# Nanobody design against an archaeal Smr domain-containing protein

Target sequence: MRVKKIKTNCGDFLKLDLHFLSVWQAKEKIRQHLKIAKEFRLSGLYLIHGFNNGNKIKTYIRGGSLENSLRDRGIKSNILPVKGNPGTSGILFLPSNEYCLSEI

Starting nanobody: QVQLVESGGGLVQAGGSLRLSCTASGRTIRIDDAAWFRQAPGKERDRVSAIKVESGETWYHDSVKGRFTISRDNAKNTVYLQMNSLKPEDTAVYYCAALVSDVDDPDDGTAYWGQGTQVTVSS

This is the structural model for those sequences.
């Protein structure tokens, strides 16, 4: 799986392409790369999951399960939409820039 | 194929020094960010030091400040950890980790971990 460091107005992120993975595979990739991003003091992750109806990865990311996992691990973050990109969501580590707290 | 290779570990008496090296080998790549981690038996892997290669900005864990120095040699694709005034509690396997990018495509990068090198500090 290709992992790409990207620069944004909200800092540097690791971009993960999660297309066509099982939910279990996506969870593992997210977990691994959260650790890397925290260790390198990046601003978070971009998670490419796609927009299709019934998308189980999008549901995991946006439906509360990922938020619960992050909270249980003590990772202070927001799960956010990416402006203009409904097939991608962001995990933004906190504290962060005020302009980034609701959309990235 | 990219690999990170650590070297410079070994056995040293308390108060001694070691210099660890982490070299990215393989096709043309650039280290963007690097960090040294260590893991003692029965403990989690902890971050010891980090450097942003482009800016030179560094970070040190409080337990090593003033004793350890991270540095880089961009021409050699190498990051160093100079460890001075070593203590028995510094005993651990030391791991290098790096975010790297392709020199020809800076947006095409990823993260790598080294296999680790043992540092043992005897009293």
């Amino acid at each position: 799986m290709r992992v790409k460091k990207i620069k944004t107005n909200c800092g540097d992120f690791l971009k993960l392409d999660l297309h066509f993975l099982s939910v279990w595979q996506a969870k593992e990739k997210i977990r691994q790369h959260l650790k890397i991003a925290k260790e390198f003091r990046l601003s978070g992750l971009y998670l490419i999951h796609g927009f299709n109806n019934g998308n189980k990865i999008k549901t995991y990311i946006r439906g509360g399960s990922l938020e619960n996992s992050l909270r249980d691990r003590g990772i202070k973050s927001n799960i956010l939409p990416v402006k203009g990109n409904p097939g991608t969501s962001g995990i933004l580590f906190l504290p962060s820039n005020e302009y980034c707290l609701s959309e990235i | 194929q990219v690999q990170l290779v650590e070297s410079g570990g070994g056995l040293v008496q308390a108060g001694g020094s070691l210099r660890l090296s982490c070299t990215a080998s393989g096709r043309t790549i650039r280290i963007d960010d690097a960090a040294w981690f260590r893991q003692a038996p029965g403990k989690e892997r902890d971050r010891v030091s980090a450097i942003k290669v482009e800016s030179g900005e560094t970070w040190y864990h409080d337990s090593v400040k003033g004793r350890f120095t991270i540095s880089r040699d961009n021409a050699k694709n190498t990051v160093y950890l100079q460890m001075n005034s070593l203590k028995p509690e510094d005993t651990a396997v030391y791991y290098c980790a790096a975010l790297v990018s392709d020199v020809d495509d800076p947006d095409d990068g990823t993260a790598y971990w080294g296999q680790g090198t043992q540092v043992t500090v005897s009293s």

The starting binder sat against a target helix carrying I36, E39 and F40, the following loop with R41 and L42, and a strand bearing K5. Binder D33, A35, A97 and L99 gathered around target F40, and D33 also formed a salt bridge with target K5. Binder F37, R47, W59 and W113 met target E39 or R41.

All structures and binding outcomes here came from prediction rather than experiment. Each step altered the template, meaning the best design up to that point. Numbering is sequential along each chain and follows no antibody scheme.

## 1. A97S/T110S

A97S/T110S in the binder's CDR3 was predicted to disfavor binding. A97 had rested against target F40, while T110 had only grazed target V3. The variant could not be placed on the target with confidence. A hydroxyl at 97 may suit the phenyl ring less than a methyl does, but the substitutions were not tested separately.

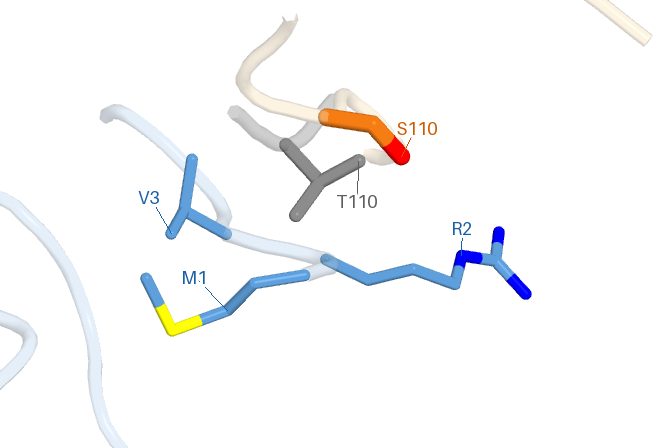
T110S near target M1, R2 and V3, with the old side chain gray, the new one orange and target residues blue. Dashes in these pictures mark polar contacts in a single prediction; the text counts only contacts that most of the models share.

## 2. E54D/G109V

Per the model, E54D/G109V probably boosted affinity greatly. In CDR2, E54 had hardly reached target K7, whereas the shorter D54 formed a salt bridge with it. In CDR3, G109 had skimmed target V3, K4 and K5, whereas V109 made a backbone hydrogen bond with V3.

The pose shifted, and binder A35 left target F40. Binder D32 gained a salt bridge with target K5, D107 bonded to the K5 backbone, and K52 bonded to the backbone of target R41. Valine favors an extended conformation and may have helped CDR3 pair with the target strand, although either substitution could have driven the gain. This variant became the template.

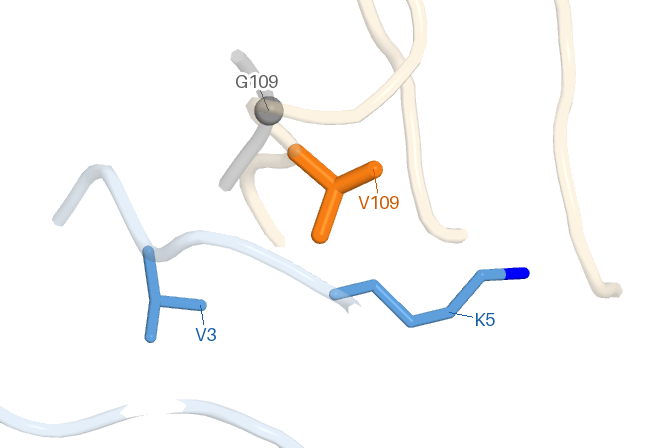
G109V beside target V3 and K5.

## 3. A34L/L99Y

A34L/L99Y was expected to lower affinity sharply. A34 in CDR1 had lain just within reach of target F40, and L99 in CDR3 had pressed against it. No reliable pose emerged for the variant. Both replacements were bulkier, so crowding around F40 was a plausible cause.

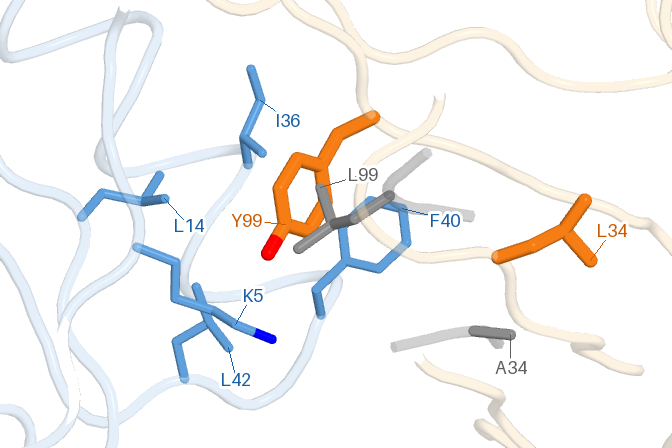
L99Y and A34L with target K5, L14, I36, F40 and L42.

## 4. A111E

A111E in CDR3 favored binding in the prediction. A111 had touched target I36, and the longer E111 reached both I36 and F40. Binder D33 and A35 also regained contact with F40, while D107 lost its contact with target K4. The glutamate's methylene groups and the fuller enclosure of F40 apparently outweighed the cost of a negative charge near target E39. The substitution was carried forward.

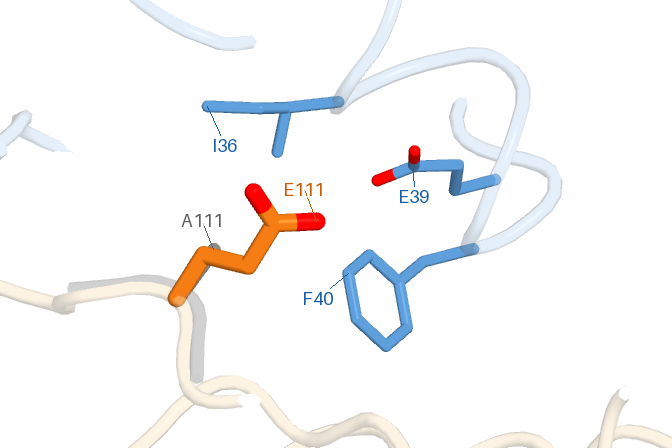
A111E next to target I36, E39 and F40.

## 5. T28N/D108Y

The model suggested that T28N/D108Y boosted affinity. Position 28 in CDR1 had no lasting target contact as either residue. In CDR3, D108 had touched target R2 and formed a salt bridge with K4. Y108 gave up that bridge but lay across R2, V3 and K4, where a ring could cover the aliphatic stems of the basic side chains.

Binder D105 gained a salt bridge with target R2, D107 returned to K4, and V109 settled against K5. Binder R47 lost its hydrogen bond to the target E39 backbone. The contacts pointed to Y108 as the likelier contributor, without excluding T28N. Both substitutions entered the template.

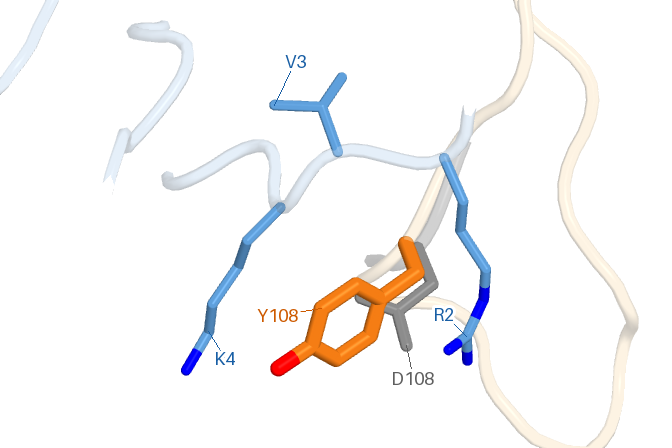
D108Y alongside target R2, V3 and K4.

## 6. Y108W/T110V

Y108W/T110V in CDR3 was expected to reduce affinity. The binder adopted a different pose. Y108 had covered target R2, V3 and K4, but W108 merely brushed F40. T110 had been at the fringe of target M1 and R2, whereas V110 leaned on F40. The new hydrophobic contact seemingly did not make up for moving position 108 off the strand.

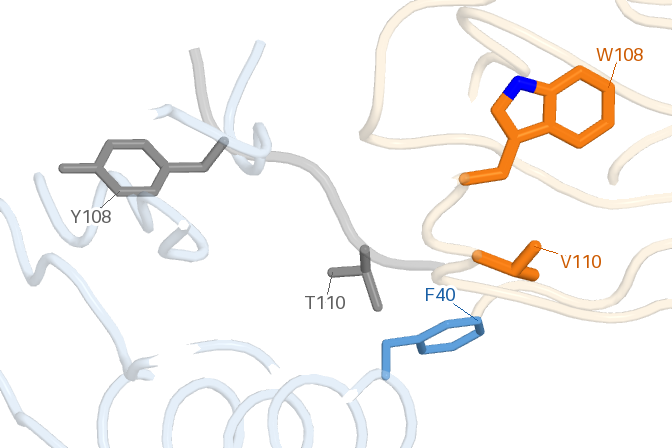
Y108W and T110V near target F40, with the old binder laid onto the new pose.

## 7. D107E/Y108H

D107E/Y108H had a roughly neutral influence on predicted binding. E107 kept the aspartate's contact with target K4 and its backbone bond to K5, and added a salt bridge with K4. The smaller ring of H108 still met target R2 and K4 but no longer V3. A gain and a loss may have cancelled, or both may have mattered little. The template was retained.

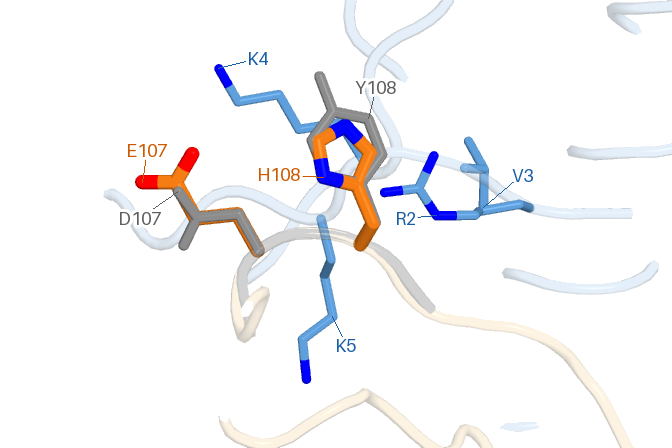
D107E and Y108H with target R2, V3, K4 and K5.

## 8. D33P/Y108G

According to the model, D33P/Y108G probably weakened affinity severely. P33 in CDR1 still touched target K5 and F40 and removed a like-charge approach to target D12, but it could not keep the salt bridge with K5. G108 had only faint contact with target R2 and V3, where the tyrosine had lain. Binder V109 gained contact with V3, which apparently could not offset losing both a charge pair and a ring.

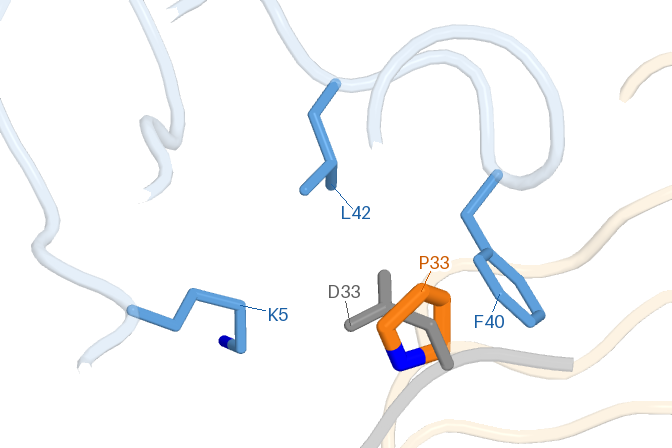
D33P beside target K5, F40 and L42.

## 9. D107W/E111M

D107W/E111M in CDR3 was expected to lower affinity. W107 preserved the contact with target K4 and the backbone bond to K5. M111 kept the F40 contact, reached target I36, which E111 no longer did in this template, and ended the like-charge approach to E39. These contacts did not explain the decline. Removing two acids from a loop facing a basic surface was one possible reason.

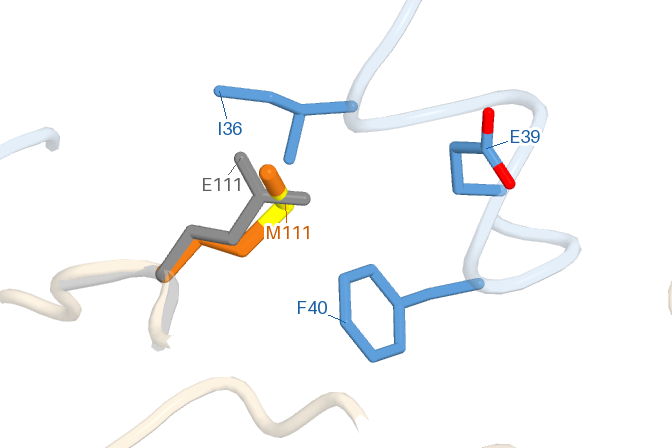
E111M near target I36, E39 and F40.

## 10. Y108P/V109R

Y108P/V109R in CDR3 strongly disfavored binding in the model. Y108 and V109 had held the target strand through side-chain contacts and a backbone bond to V3, and the variant gave no trustworthy pose. Proline lacks an amide hydrogen and could have disrupted the pairing, while arginine would have brought positive charge close to target K5.

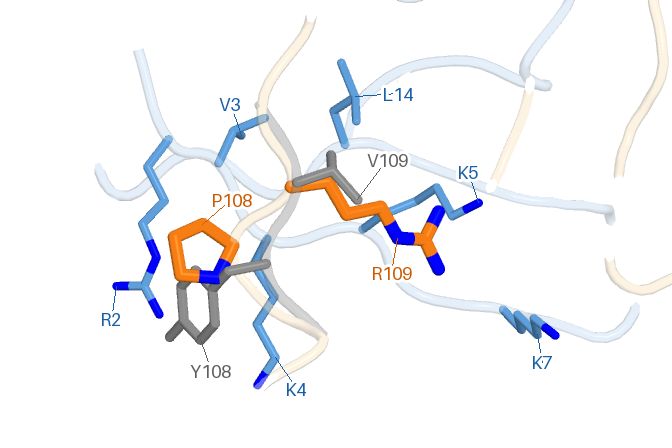
V109R and Y108P with target R2, V3, K4, K5, K7 and L14, the variant laid onto the earlier design's pose.

## 11. L99E

Per the model, L99E probably lowered affinity drastically. Binder L99 had sat against target F40, and with glutamate there the complex was no longer confidently predicted. As a lone substitution, it showed directly that this position was sensitive. The likely problem was a carboxylate forced into a nonpolar environment beside the ring.

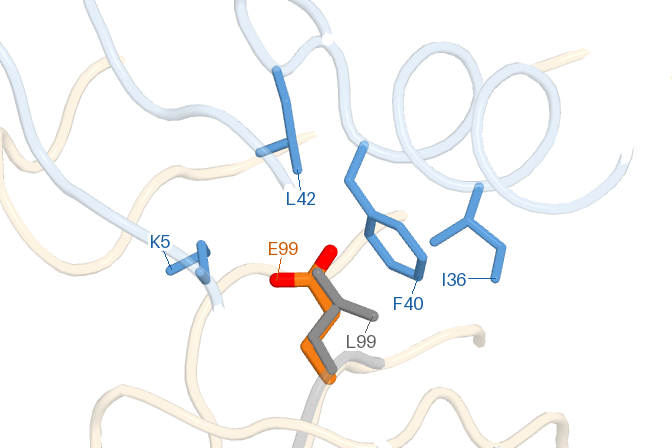
L99E with target K5, I36, F40 and L42, the variant laid onto the earlier design's pose.

## 12. Y108D/V109S

Y108D/V109S was expected to reduce affinity markedly. D108 formed a salt bridge with target R2 but left V3 and K4. S109 kept the backbone bond to V3 but lost the valine's contact with K5. Binder D105 lost its own bridge to R2 and D107 came away from K4, while E111 gained a backbone bond to target M1. Backbone pairing thus appeared insufficient without side chains covering the strand.

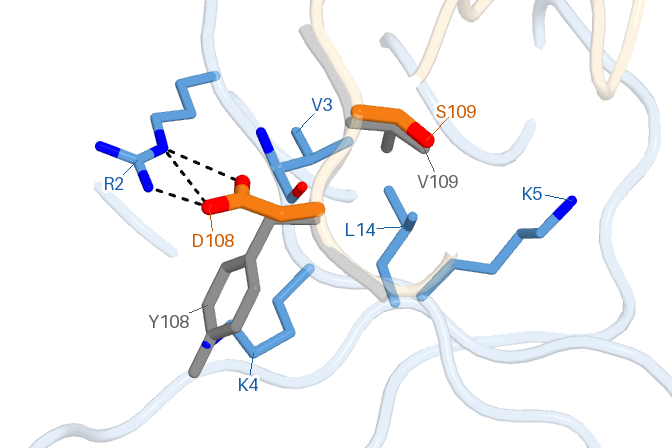
V109S and Y108D beside target R2, V3, K4, K5 and L14.

## 13. L99I/D105Y

L99I/D105Y in CDR3 was predicted to disfavor binding heavily. I99 still met target F40, but Y105 found no stable partner in place of the salt bridge with target R2. Binder Y108 lost contact with target V3 as V109 gained it, and R47 recovered its bond to the target E39 backbone. The missing bridge, isoleucine's different branching, or both could have been responsible.

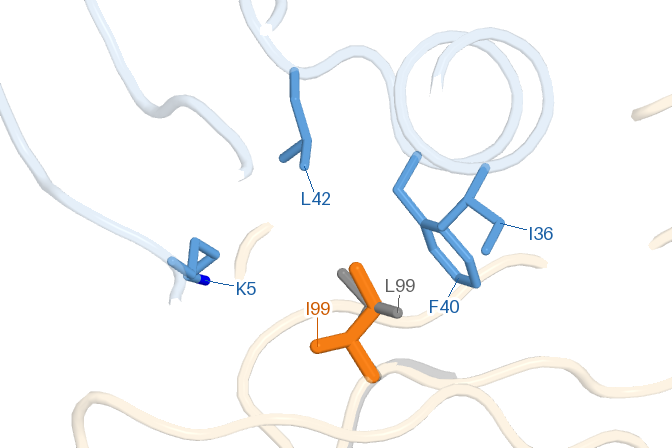
L99I with target K5, I36, F40 and L42.

## 14. D32N/A98R

The model indicated that D32N/A98R probably cut affinity substantially. In CDR1, neutral N32 kept only a marginal contact with target K5, where D32 had formed a salt bridge. In CDR3, R98 stayed as peripheral to target F40 as the alanine had been. Binder R47 also lost contact with target R41, and Y108 with V3. Both substitutions made the binder more positive, which probably suited this basic site poorly.

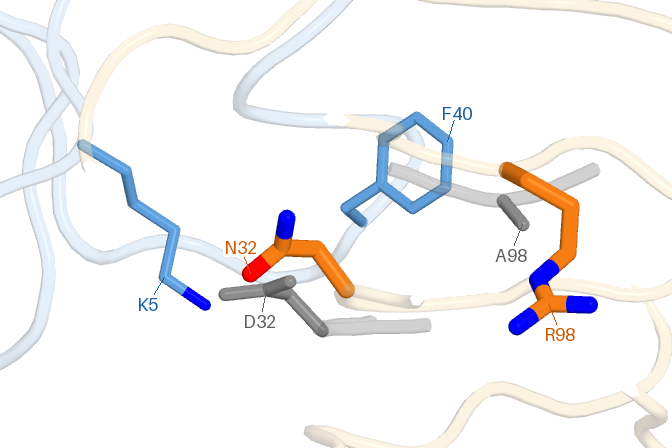
D32N and A98R near target K5 and F40.

## 15. A34M/V109D

A34M/V109D was expected to lower affinity steeply. M34, like the alanine, only grazed target F40. D109 retained the backbone bond to target V3 but lost the contact with K5 and formed no salt bridge in return. Binder Y108 slipped off V3, and E111 bonded to the target M1 backbone. As with serine and arginine, the result fitted a preference for a nonpolar residue at 109, though each came with a second substitution.

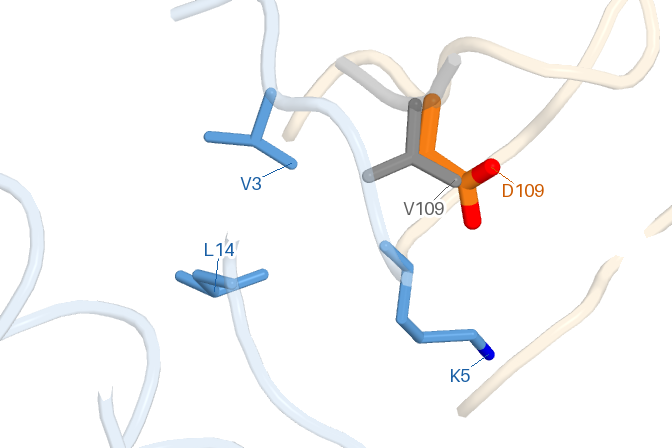
V109D beside target V3, K5 and L14.

## 16. D33N/Y108D

D33N/Y108D disfavored binding in the prediction. N33 stayed against target F40 and avoided the like charge of D12, but lost the salt bridge with K5. D108 only skimmed target R2, V3 and K4. Binder D105 lost its bridge to R2, and D107 its contact with K4. New contacts from V109 to target V3 and from E111 to the M1 backbone seemingly did not compensate.

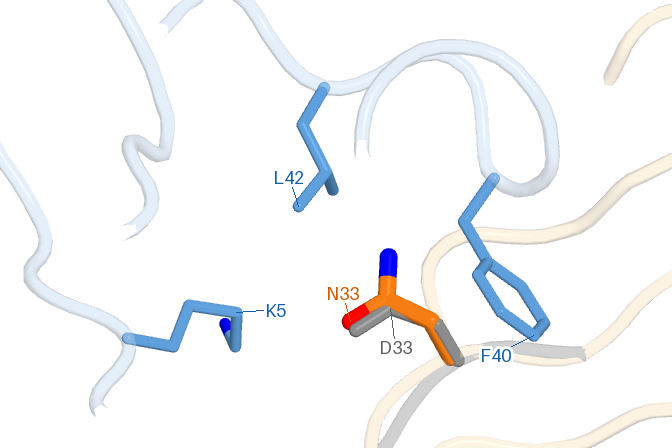
D33N with target K5, F40 and L42.

## 17. L99S/Y108W

Per the model, L99S/Y108W probably lowered affinity by a wide margin. S99 remained in contact with target F40, and W108 covered R2, V3 and K4 as the tyrosine had. However, the pose shifted and binder V109 lost contact with target K5. Serine offered F40 much less nonpolar surface than leucine, but tryptophan had also accompanied a changed pose in step 6, so neither could be singled out.

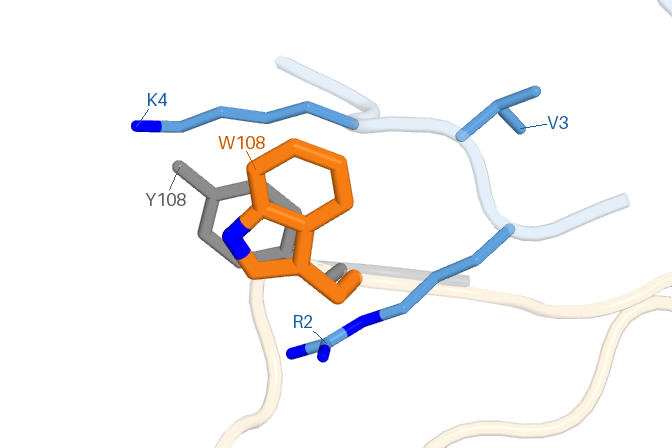
Y108W alongside target R2, V3 and K4.

## Best design and what the target favored

The best design came from step 5 and carried T28N/E54D/D108Y/V109 in place of the starting T28, E54, D108 and G109, together with A111E. It had a confidently modelled interface and was predicted to bind far better than the start.

Final sequence: QVQLVESGGGLVQAGGSLRLSCTASGRNIRIDDAAWFRQAPGKERDRVSAIKVDSGETWYHDSVKGRFTISRDNAKNTVYLQMNSLKPEDTAVYYCAALVSDVDDPDYVTEYWGQGTQVTVSS

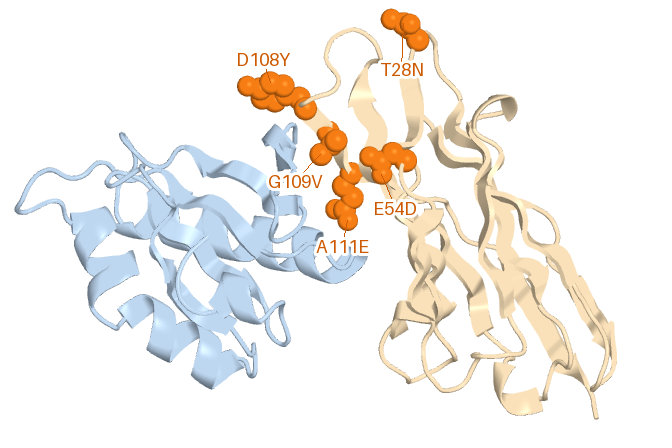
The whole final complex, with the target pale blue, the binder pale orange and side chains that differ from the start as orange spheres.

The predictions favored a snug, largely nonpolar cradle for target F40, built from binder A35, A97 and L99 and edged by D33 and E111. Leucine suited position 99 best, and every variant replacing it fared far worse, although only glutamate was tested alone. Framework F37 and R45 met target E39, while R47 and W59 flanked target R41.

They also favored CDR3 running along the target's N-terminal strand, with backbone bonds from binder 107 to target K5 and from 109 to V3. Valine suited position 109, and a moderately sized ring suited 108: tyrosine, or histidine when combined with E107. Acidic residues matched the strand's positive charges, with binder D32 and D33 at target K5, D54 at K7 and D105 at R2.

Judging mostly from paired substitutions, the predictions argued against neutralizing those acids, enlarging A34 or A98, placing polar or charged residues at 97, 99 or 109, and putting glycine, proline, aspartate or tryptophan at 108.